# Mutating a nanobody against a DUF6970 protein

The target was a DUF6970 domain-containing protein from Flavobacteriaceae.

Target sequence: MKTFLMFFSVIFLTSCPANTAFIESDCNVEVPIEDLAWLKEIKTSFEQSTSVSKKKIIQYDYKNETVFLINSCDDCSDNLVTVYNCDKEVICEFGGIAGLNTCSDFEKEAINEKILWEN

Starting nanobody, numbered sequentially along the chain: AVQLQASGGGFVQPGGSLRLSCAASGFPVSSRSMGWFRQAPGKEREFVSYILANSDNTYYEDSVKGRFTISRDNSKNTVYLQMNSLRAEDTATYYCAARSRDPSDPDDDFYWGQGTQVTVSS

Folding the sequences together gives this model.
Amino acid sequence: MKTFLMFFSVIFLTSCPANTAFIESDCNVEVPIEDLAWLKEIKTSFEQSTSVSKKKIIQYDYKNETVFLINSCDDCSDNLVTVYNCDKEVICEFGGIAGLNTCSDFEKEAINEKILWEN
Amino acid sequence: AVQLQASGGGFVQPGGSLRLSCAASGFPVSSRSMGWFRQAPGKEREFVSYILANSDNTYYEDSVKGRFTISRDNSKNTVYLQMNSLRAEDTATYYCAARSRDPSDPDDDFYWGQGTQVTVSS
């Protein structure tokens, strides 16, 4: 038995049901790390990287929108972190060798942390 | 090749003004986040001002807010820092920087220009 057949294929048919207008979180998609093409591309790049650095992709709610924190070297001394909104617009950048910080309130105001991917 | 040339530094009295220019080649200044950083002797380089790619969103270190203004002129491929109400503690070498094209690469944060010296002294 058997079953490796199956499955789960067609779940994409709900691409625009009448009730999706009320899904205000998660960028109005079911699984952002898979359903946002630009975010999936970053995950794939991290999976294919030959670097041994510790990488994370983390979702938060910040200032009433869904955002994604991209951390390409959590174990680097001069780690530079970029936070994007649903459309891949930069919301925050912080860290790096010169101590850049464009969102001094992020640690206090970002809530609902979800680790979407880490190695 | 990517190059950044900062200029416009000099000597100025407290309360004076200077405008720094960062002329870029190898990329359009609108396509990357860009910023100004400064380093005083014996100190680490610190953030001063930043302007995001694809927008006019700007950011400033607290001690320069209201005195410094970063701007971008796409027709001249240049980023500026207008510095007003200068103080002795603003004395430093000022560097222009451009965010690298691939922020997922941990070893490639910024491209740095050569510095321009700003000295605020009576």

All structures and outcomes here were computed, and none was checked by experiment.

## The CDR3 loop

The first design carried Arg99Tyr in the nanobody's CDR3 and was inferior to the start by the score. Neither molecule could be placed reliably on the target, so no contacts explained the cost of trading a positive charge for an aromatic ring.

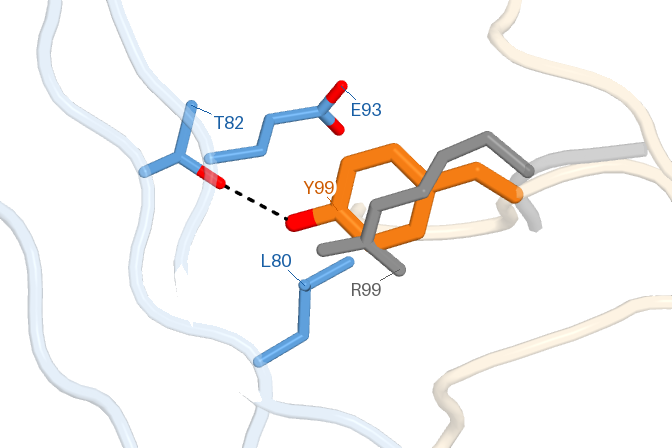
Arg99Tyr, with the old side chain in gray, the new one in orange, and target Leu80, Thr82 and Glu93 in blue. Dashes in these pictures mark polar contacts in a single prediction; the description keeps to bonds found in a majority of the models.

Ser104Lys, further along CDR3, was predicted to boost binding and became the running best. The nanobody now had a credible pose, with Lys104 lying against target Phe46 and making a backbone hydrogen bond to target Lys55. Lysine's long aliphatic stem may have offered the aromatic ring a surface that serine could not.

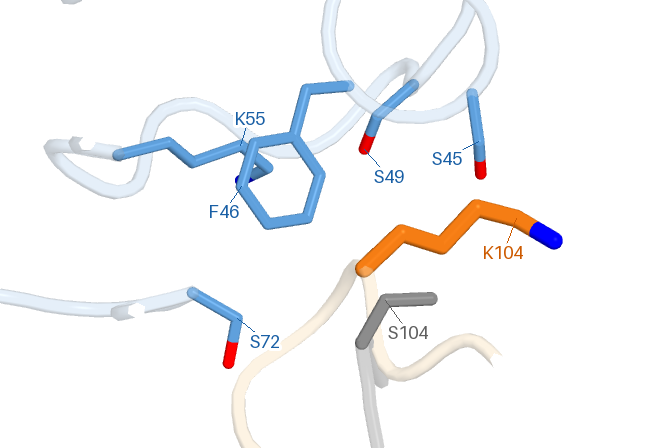
Ser104Lys beside target Ser45, Phe46, Ser49, Lys55 and Ser72.

## Around the target's strands

Combining Tyr50Trp and Ala53Trp in CDR2 with Arg99Phe made the modelled interaction much weaker. In the running best, binder Tyr50 had leaned on and hydrogen-bonded to target Glu93, while Ala53 grazed target Val90. Arg99 had formed a salt bridge with the same glutamate and hydrogen bonds to target Thr82 and the Leu80 backbone. The mutant had no dependable pose. Bulky aromatics probably disrupted this polar network, though no single mutation could be blamed.

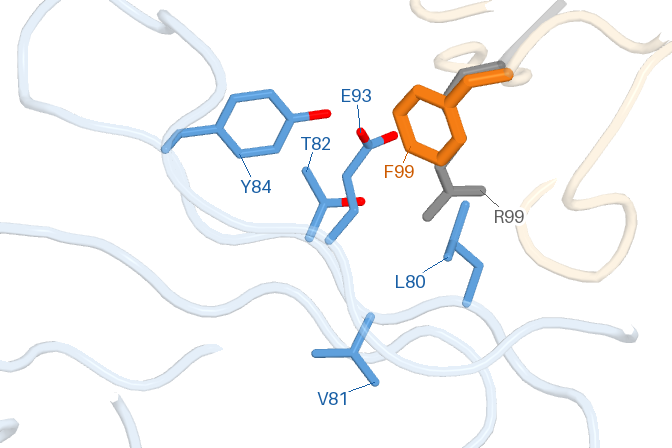
Arg99Phe with target Leu80, Val81, Thr82, Tyr84 and Glu93.

With Tyr50Asn and Tyr59His in CDR2 and Pro103Met in CDR3, predicted affinity was far lower. Besides the bond from Tyr50 to target Glu93, the mutations put at risk a hydrogen bond from Tyr59 to the target's Thr102 backbone and light contacts from Pro103 to target Phe46 and Ser72. The binding mode became uncertain, and the effects could not be separated.

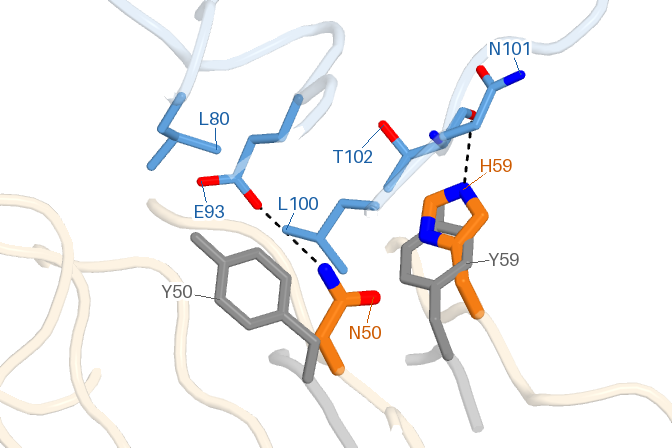
Tyr50Asn and Tyr59His near target Glu93, Leu100, Asn101 and Thr102.

Arg99Leu alone was predicted to diminish binding, and it left no reliable pose. Leucine could in principle mimic the arginine stem against target Leu80, but it has nothing to offer the Glu93 carboxylate or the Thr82 hydroxyl. That suggested the guanidinium group mattered.

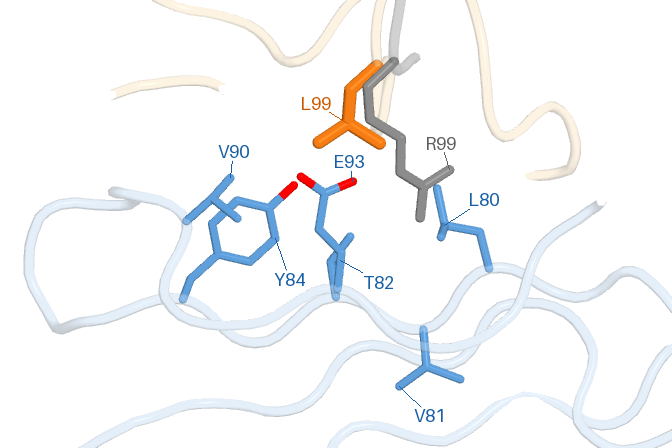
Arg99Leu among target Leu80, Thr82, Tyr84, Val90 and Glu93.

In CDR1, Ser33Tyr had a strongly negative predicted effect. The serine had been another hydrogen-bond partner of target Glu93, and with tyrosine the complex was poorly defined. Tyrosine keeps a hydroxyl but carries it much further out, on a ring that probably did not fit.

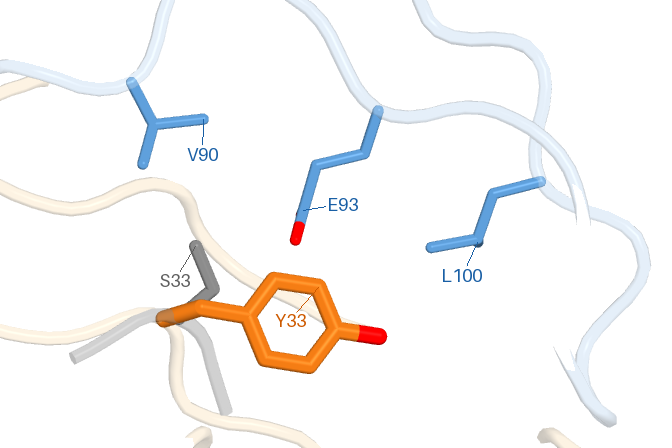
Ser33Tyr with target Val90, Glu93 and Leu100.

The CDR3 charge reversal Asp102Arg weakened the modelled interaction. Asp102 had formed a salt bridge with target Lys88, so arginine presumably turned attraction into repulsion, although there was no trustworthy pose in which to see it.

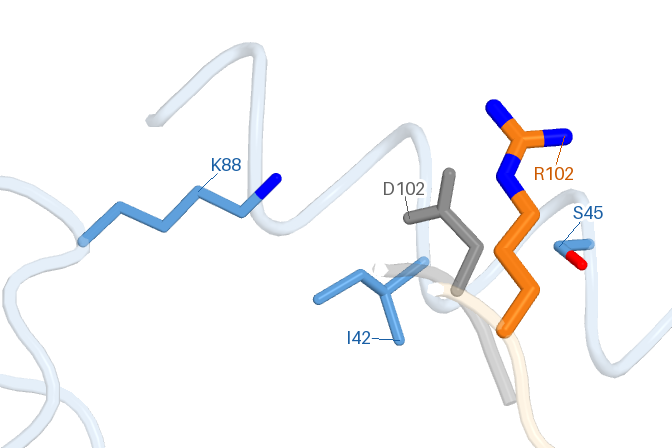
Asp102Arg near target Ile42, Ser45 and Lys88.

Phe110Leu, at the end of CDR3, was far inferior by the score. The phenyl ring had rested on Leu80 in a target strand, and without it the nanobody did not dock convincingly. Hydrophobicity alone seemed insufficient, perhaps because the broad ring both covered Leu80 and supported the loop.

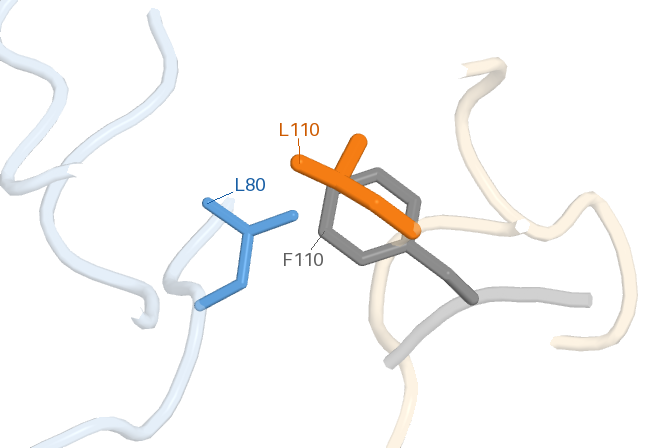
Phe110Leu and target Leu80.

Tyr59His, this time on its own, raised predicted affinity and joined Lys104 in the running best. Histidine stayed against target Thr102 but gave up the tyrosine's hydrogen bond to that residue's backbone, and the backbone bond between binder Lys104 and target Lys55 also went. The contacts therefore did not explain the gain. The result did suggest that the earlier triple containing His59 had suffered from Tyr50Asn, Pro103Met or the combination.

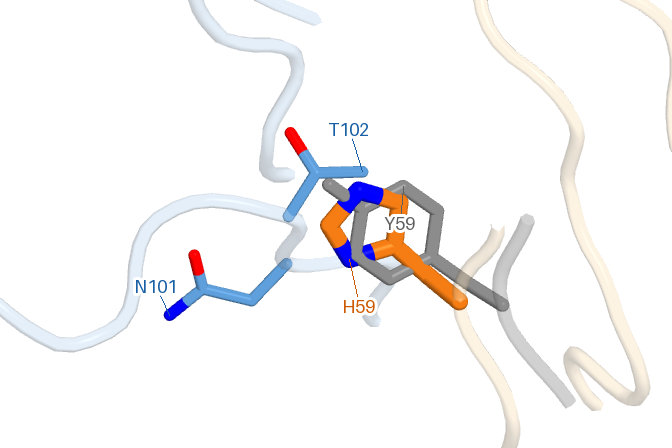
Tyr59His beside target Asn101 and Thr102.

## CDR3 between the target's strands and helix

Swapping acid for amide in CDR3 with Asp108Asn was predicted to diminish binding sharply. Neither residue made a persistent contact with the target, but binder Pro106 came away from target Cys76. The aspartate may have acted indirectly, by holding the loop in shape.

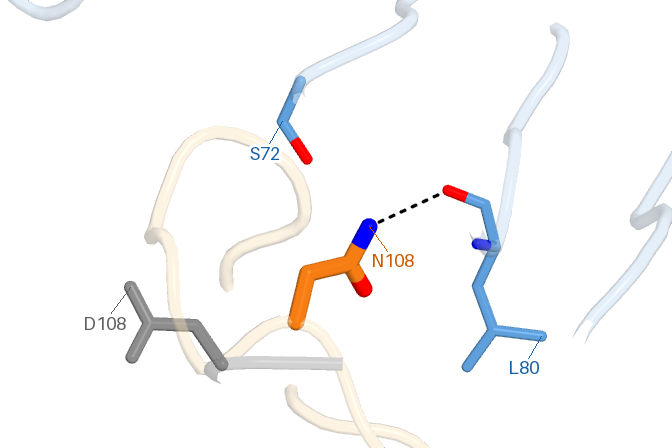
Asp108Asn with target Ser72 and Leu80.

The next design combined His59Ala, the reversion Lys104Ser and the CDR3 mutation Asp109Phe, and the predicted effect was negative. Ala59 still met target Thr102. Ser104 replaced the lysine's by now glancing contacts with a backbone hydrogen bond to target Ser45, and Pro103 reached target Tyr84. However, Phe109 only brushed target Leu80, where aspartate had both packed and hydrogen-bonded to the backbone, and Pro106 left target Cys73 and Cys76. Those losses may have outweighed the gains.

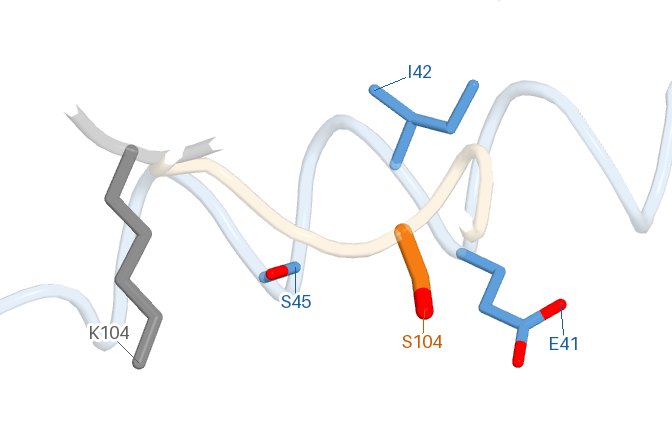
Lys104Ser, with the old binder laid onto the new pose, near target Glu41, Ile42 and Ser45.

When Arg99Phe was made alone, the modelled interaction became much weaker. Arginine had still been salt-bridged to target Glu93, hydrogen-bonded to Thr82 and in contact with Leu80, whereas phenylalanine gave no settled pose. As with leucine, a nonpolar side chain apparently could not stand in for those polar bonds.

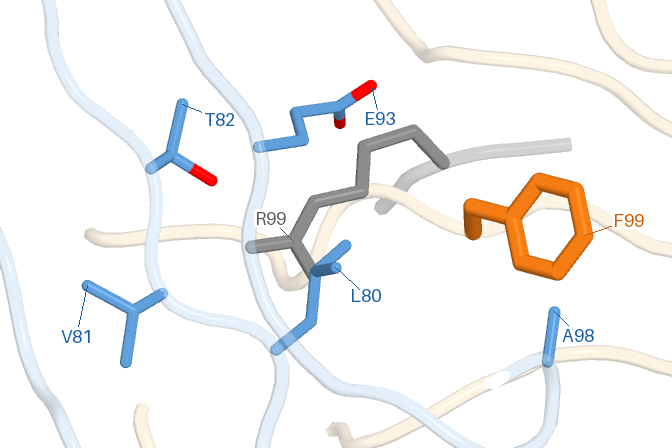
Arg99Phe among target Leu80, Val81, Thr82, Glu93 and Ala98.

A design with Pro28Thr in CDR1 and Pro103Val and Lys104Thr in CDR3 was superior by the score and became the running best. Residue 28 had no lasting target contact before or after. Val103 sat against target Tyr84, where proline had only skimmed Phe46 and Ser72. Thr104 nestled against Ile42, Ser45 and Phe46 of the target helix, and Pro106 shifted from target Cys76 to Ser72. Compact, branched side chains plausibly suited this largely nonpolar surface, but the credit belonged to the set.

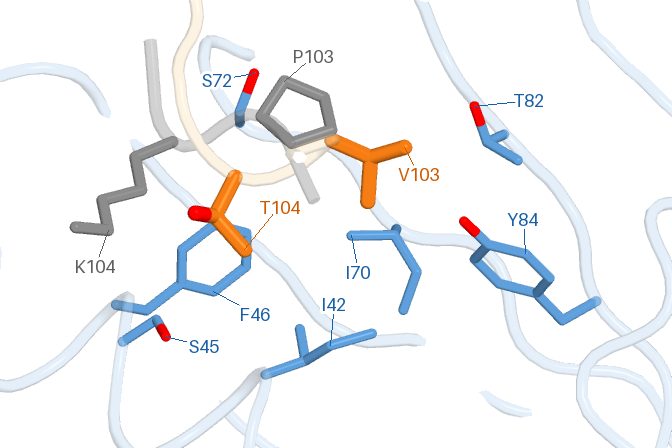
Lys104Thr and Pro103Val with target Ile42, Ser45, Phe46, Ile70 and Tyr84.

## CDR2, the CDR3 flanks and the framework

Leu52Tyr in CDR2, paired with Arg99Asp, gave far lower predicted affinity. Leu52 had made only marginal contact with target Val90, Ile91 and Thr102, and the mutant could not be positioned with confidence. Putting a carboxylate where arginine had paired with target Glu93 was the likelier cause, though crowding by the tyrosine could not be excluded.

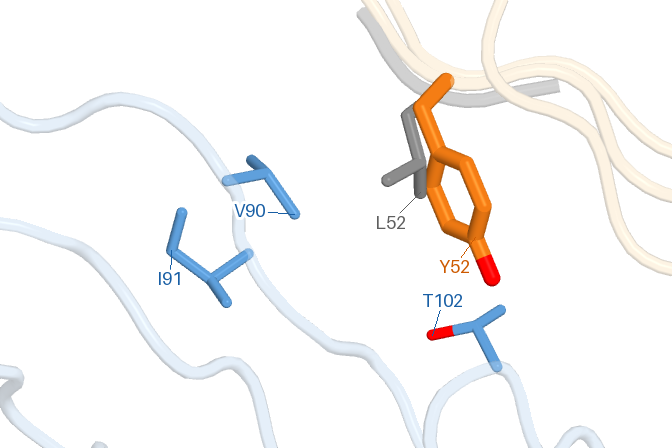
Leu52Tyr, with the variant laid onto the earlier design's pose, near target Val90, Ile91 and Thr102.

The CDR3 mutations Arg101Lys and Asp109Asn together strengthened the modelled interaction, and both were carried forward. Locally little changed: residue 101 still had no stable target partner, and Asn109 lay against target Leu80 as aspartate had. The differences appeared in the binder's framework, where Phe37 moved from target Ala98 to Ile97, Trp112 also engaged Ile97, and Phe47 met target Gly99. A small adjustment of CDR3 may have let these aromatics settle more closely onto that target loop.

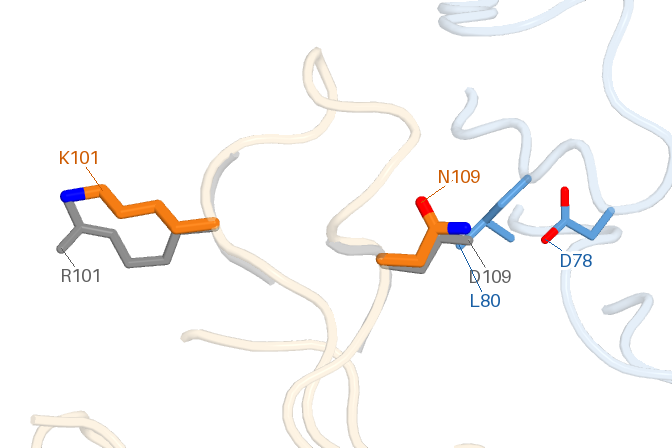
Asp109Asn and Arg101Lys with target Asp78 and Leu80.

For Tyr50Phe and Ala53Arg with the reversion Asn109Asp, the predicted effect was strongly negative. Phe50 kept its contact with target Leu100 but lost Thr102 and Glu93, including the hydrogen bond. Arg53 gained a hydrogen bond to target Tyr84 and lay against Val90, while Asp109 scarcely reached target Leu80. The framework slid too: Phe37 traded target Ile97 for Ala98 and Leu100, and Phe47 picked up target Thr102 but lost Gly99 and its main-chain hydrogen bond with Ala98. The missing tyrosine hydroxyl was a plausible cause, but it was never tested alone.

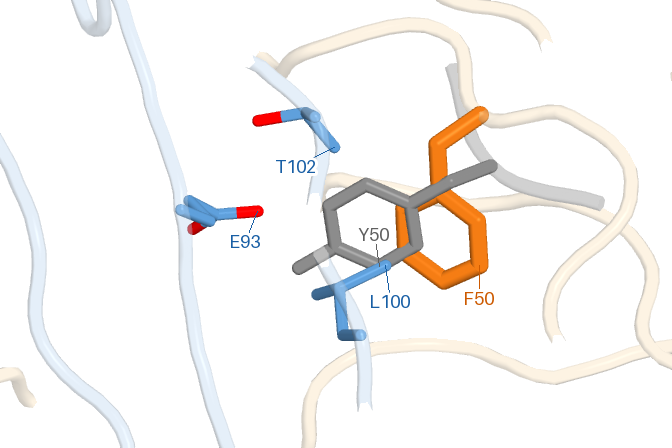
Tyr50Phe beside target Glu93, Leu100 and Thr102.

## The whole interface

The best design overall carried Pro28Thr, Tyr59His, Arg101Lys, Pro103Val, Ser104Thr and Asp109Asn relative to the start. It was far superior to the start by the score, and its interface was predicted with confidence.

Final sequence: AVQLQASGGGFVQPGGSLRLSCAASGFTVSSRSMGWFRQAPGKEREFVSYILANSDNTHYEDSVKGRFTISRDNSKNTVYLQMNSLRAEDTATYYCAARSKDVTDPDDNFYWGQGTQVTVSS

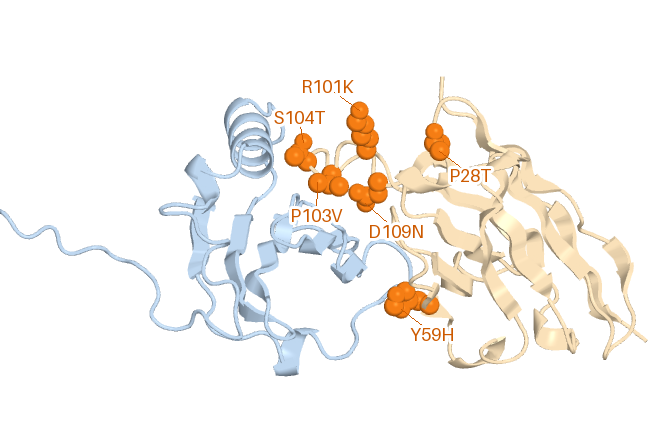
The final complex, with the target in pale blue, the binder in pale orange and the side chains that differ from the start as orange spheres.

The predictions favored a binder that surrounded target Glu93 with polar partners: a small serine at 33, tyrosine at 50 and, best supported of all, arginine at 99, which also bonded to target Thr82. Around that center they favored nonpolar packing, with Phe110 on target Leu80 and the framework aromatics Phe37, Phe47 and Trp112 on the target loop from Ile97 to Leu100. Histidine was preferred to tyrosine at binder position 59, against target Thr102. Compact Val103 suited target Ile70 and Tyr84, Thr104 the helix, and Asn109 target Leu80, although these arrived only in combinations.

The changes to avoid, by these predictions, were nonpolar, aromatic or acidic replacements for Arg99, bulk at 33, a positive charge at 102 and leucine at 110. Every design that replaced Tyr50 also fared much worse, always alongside other mutations. Binder Asp108 was worth keeping too, even though it had no steady contact with the target.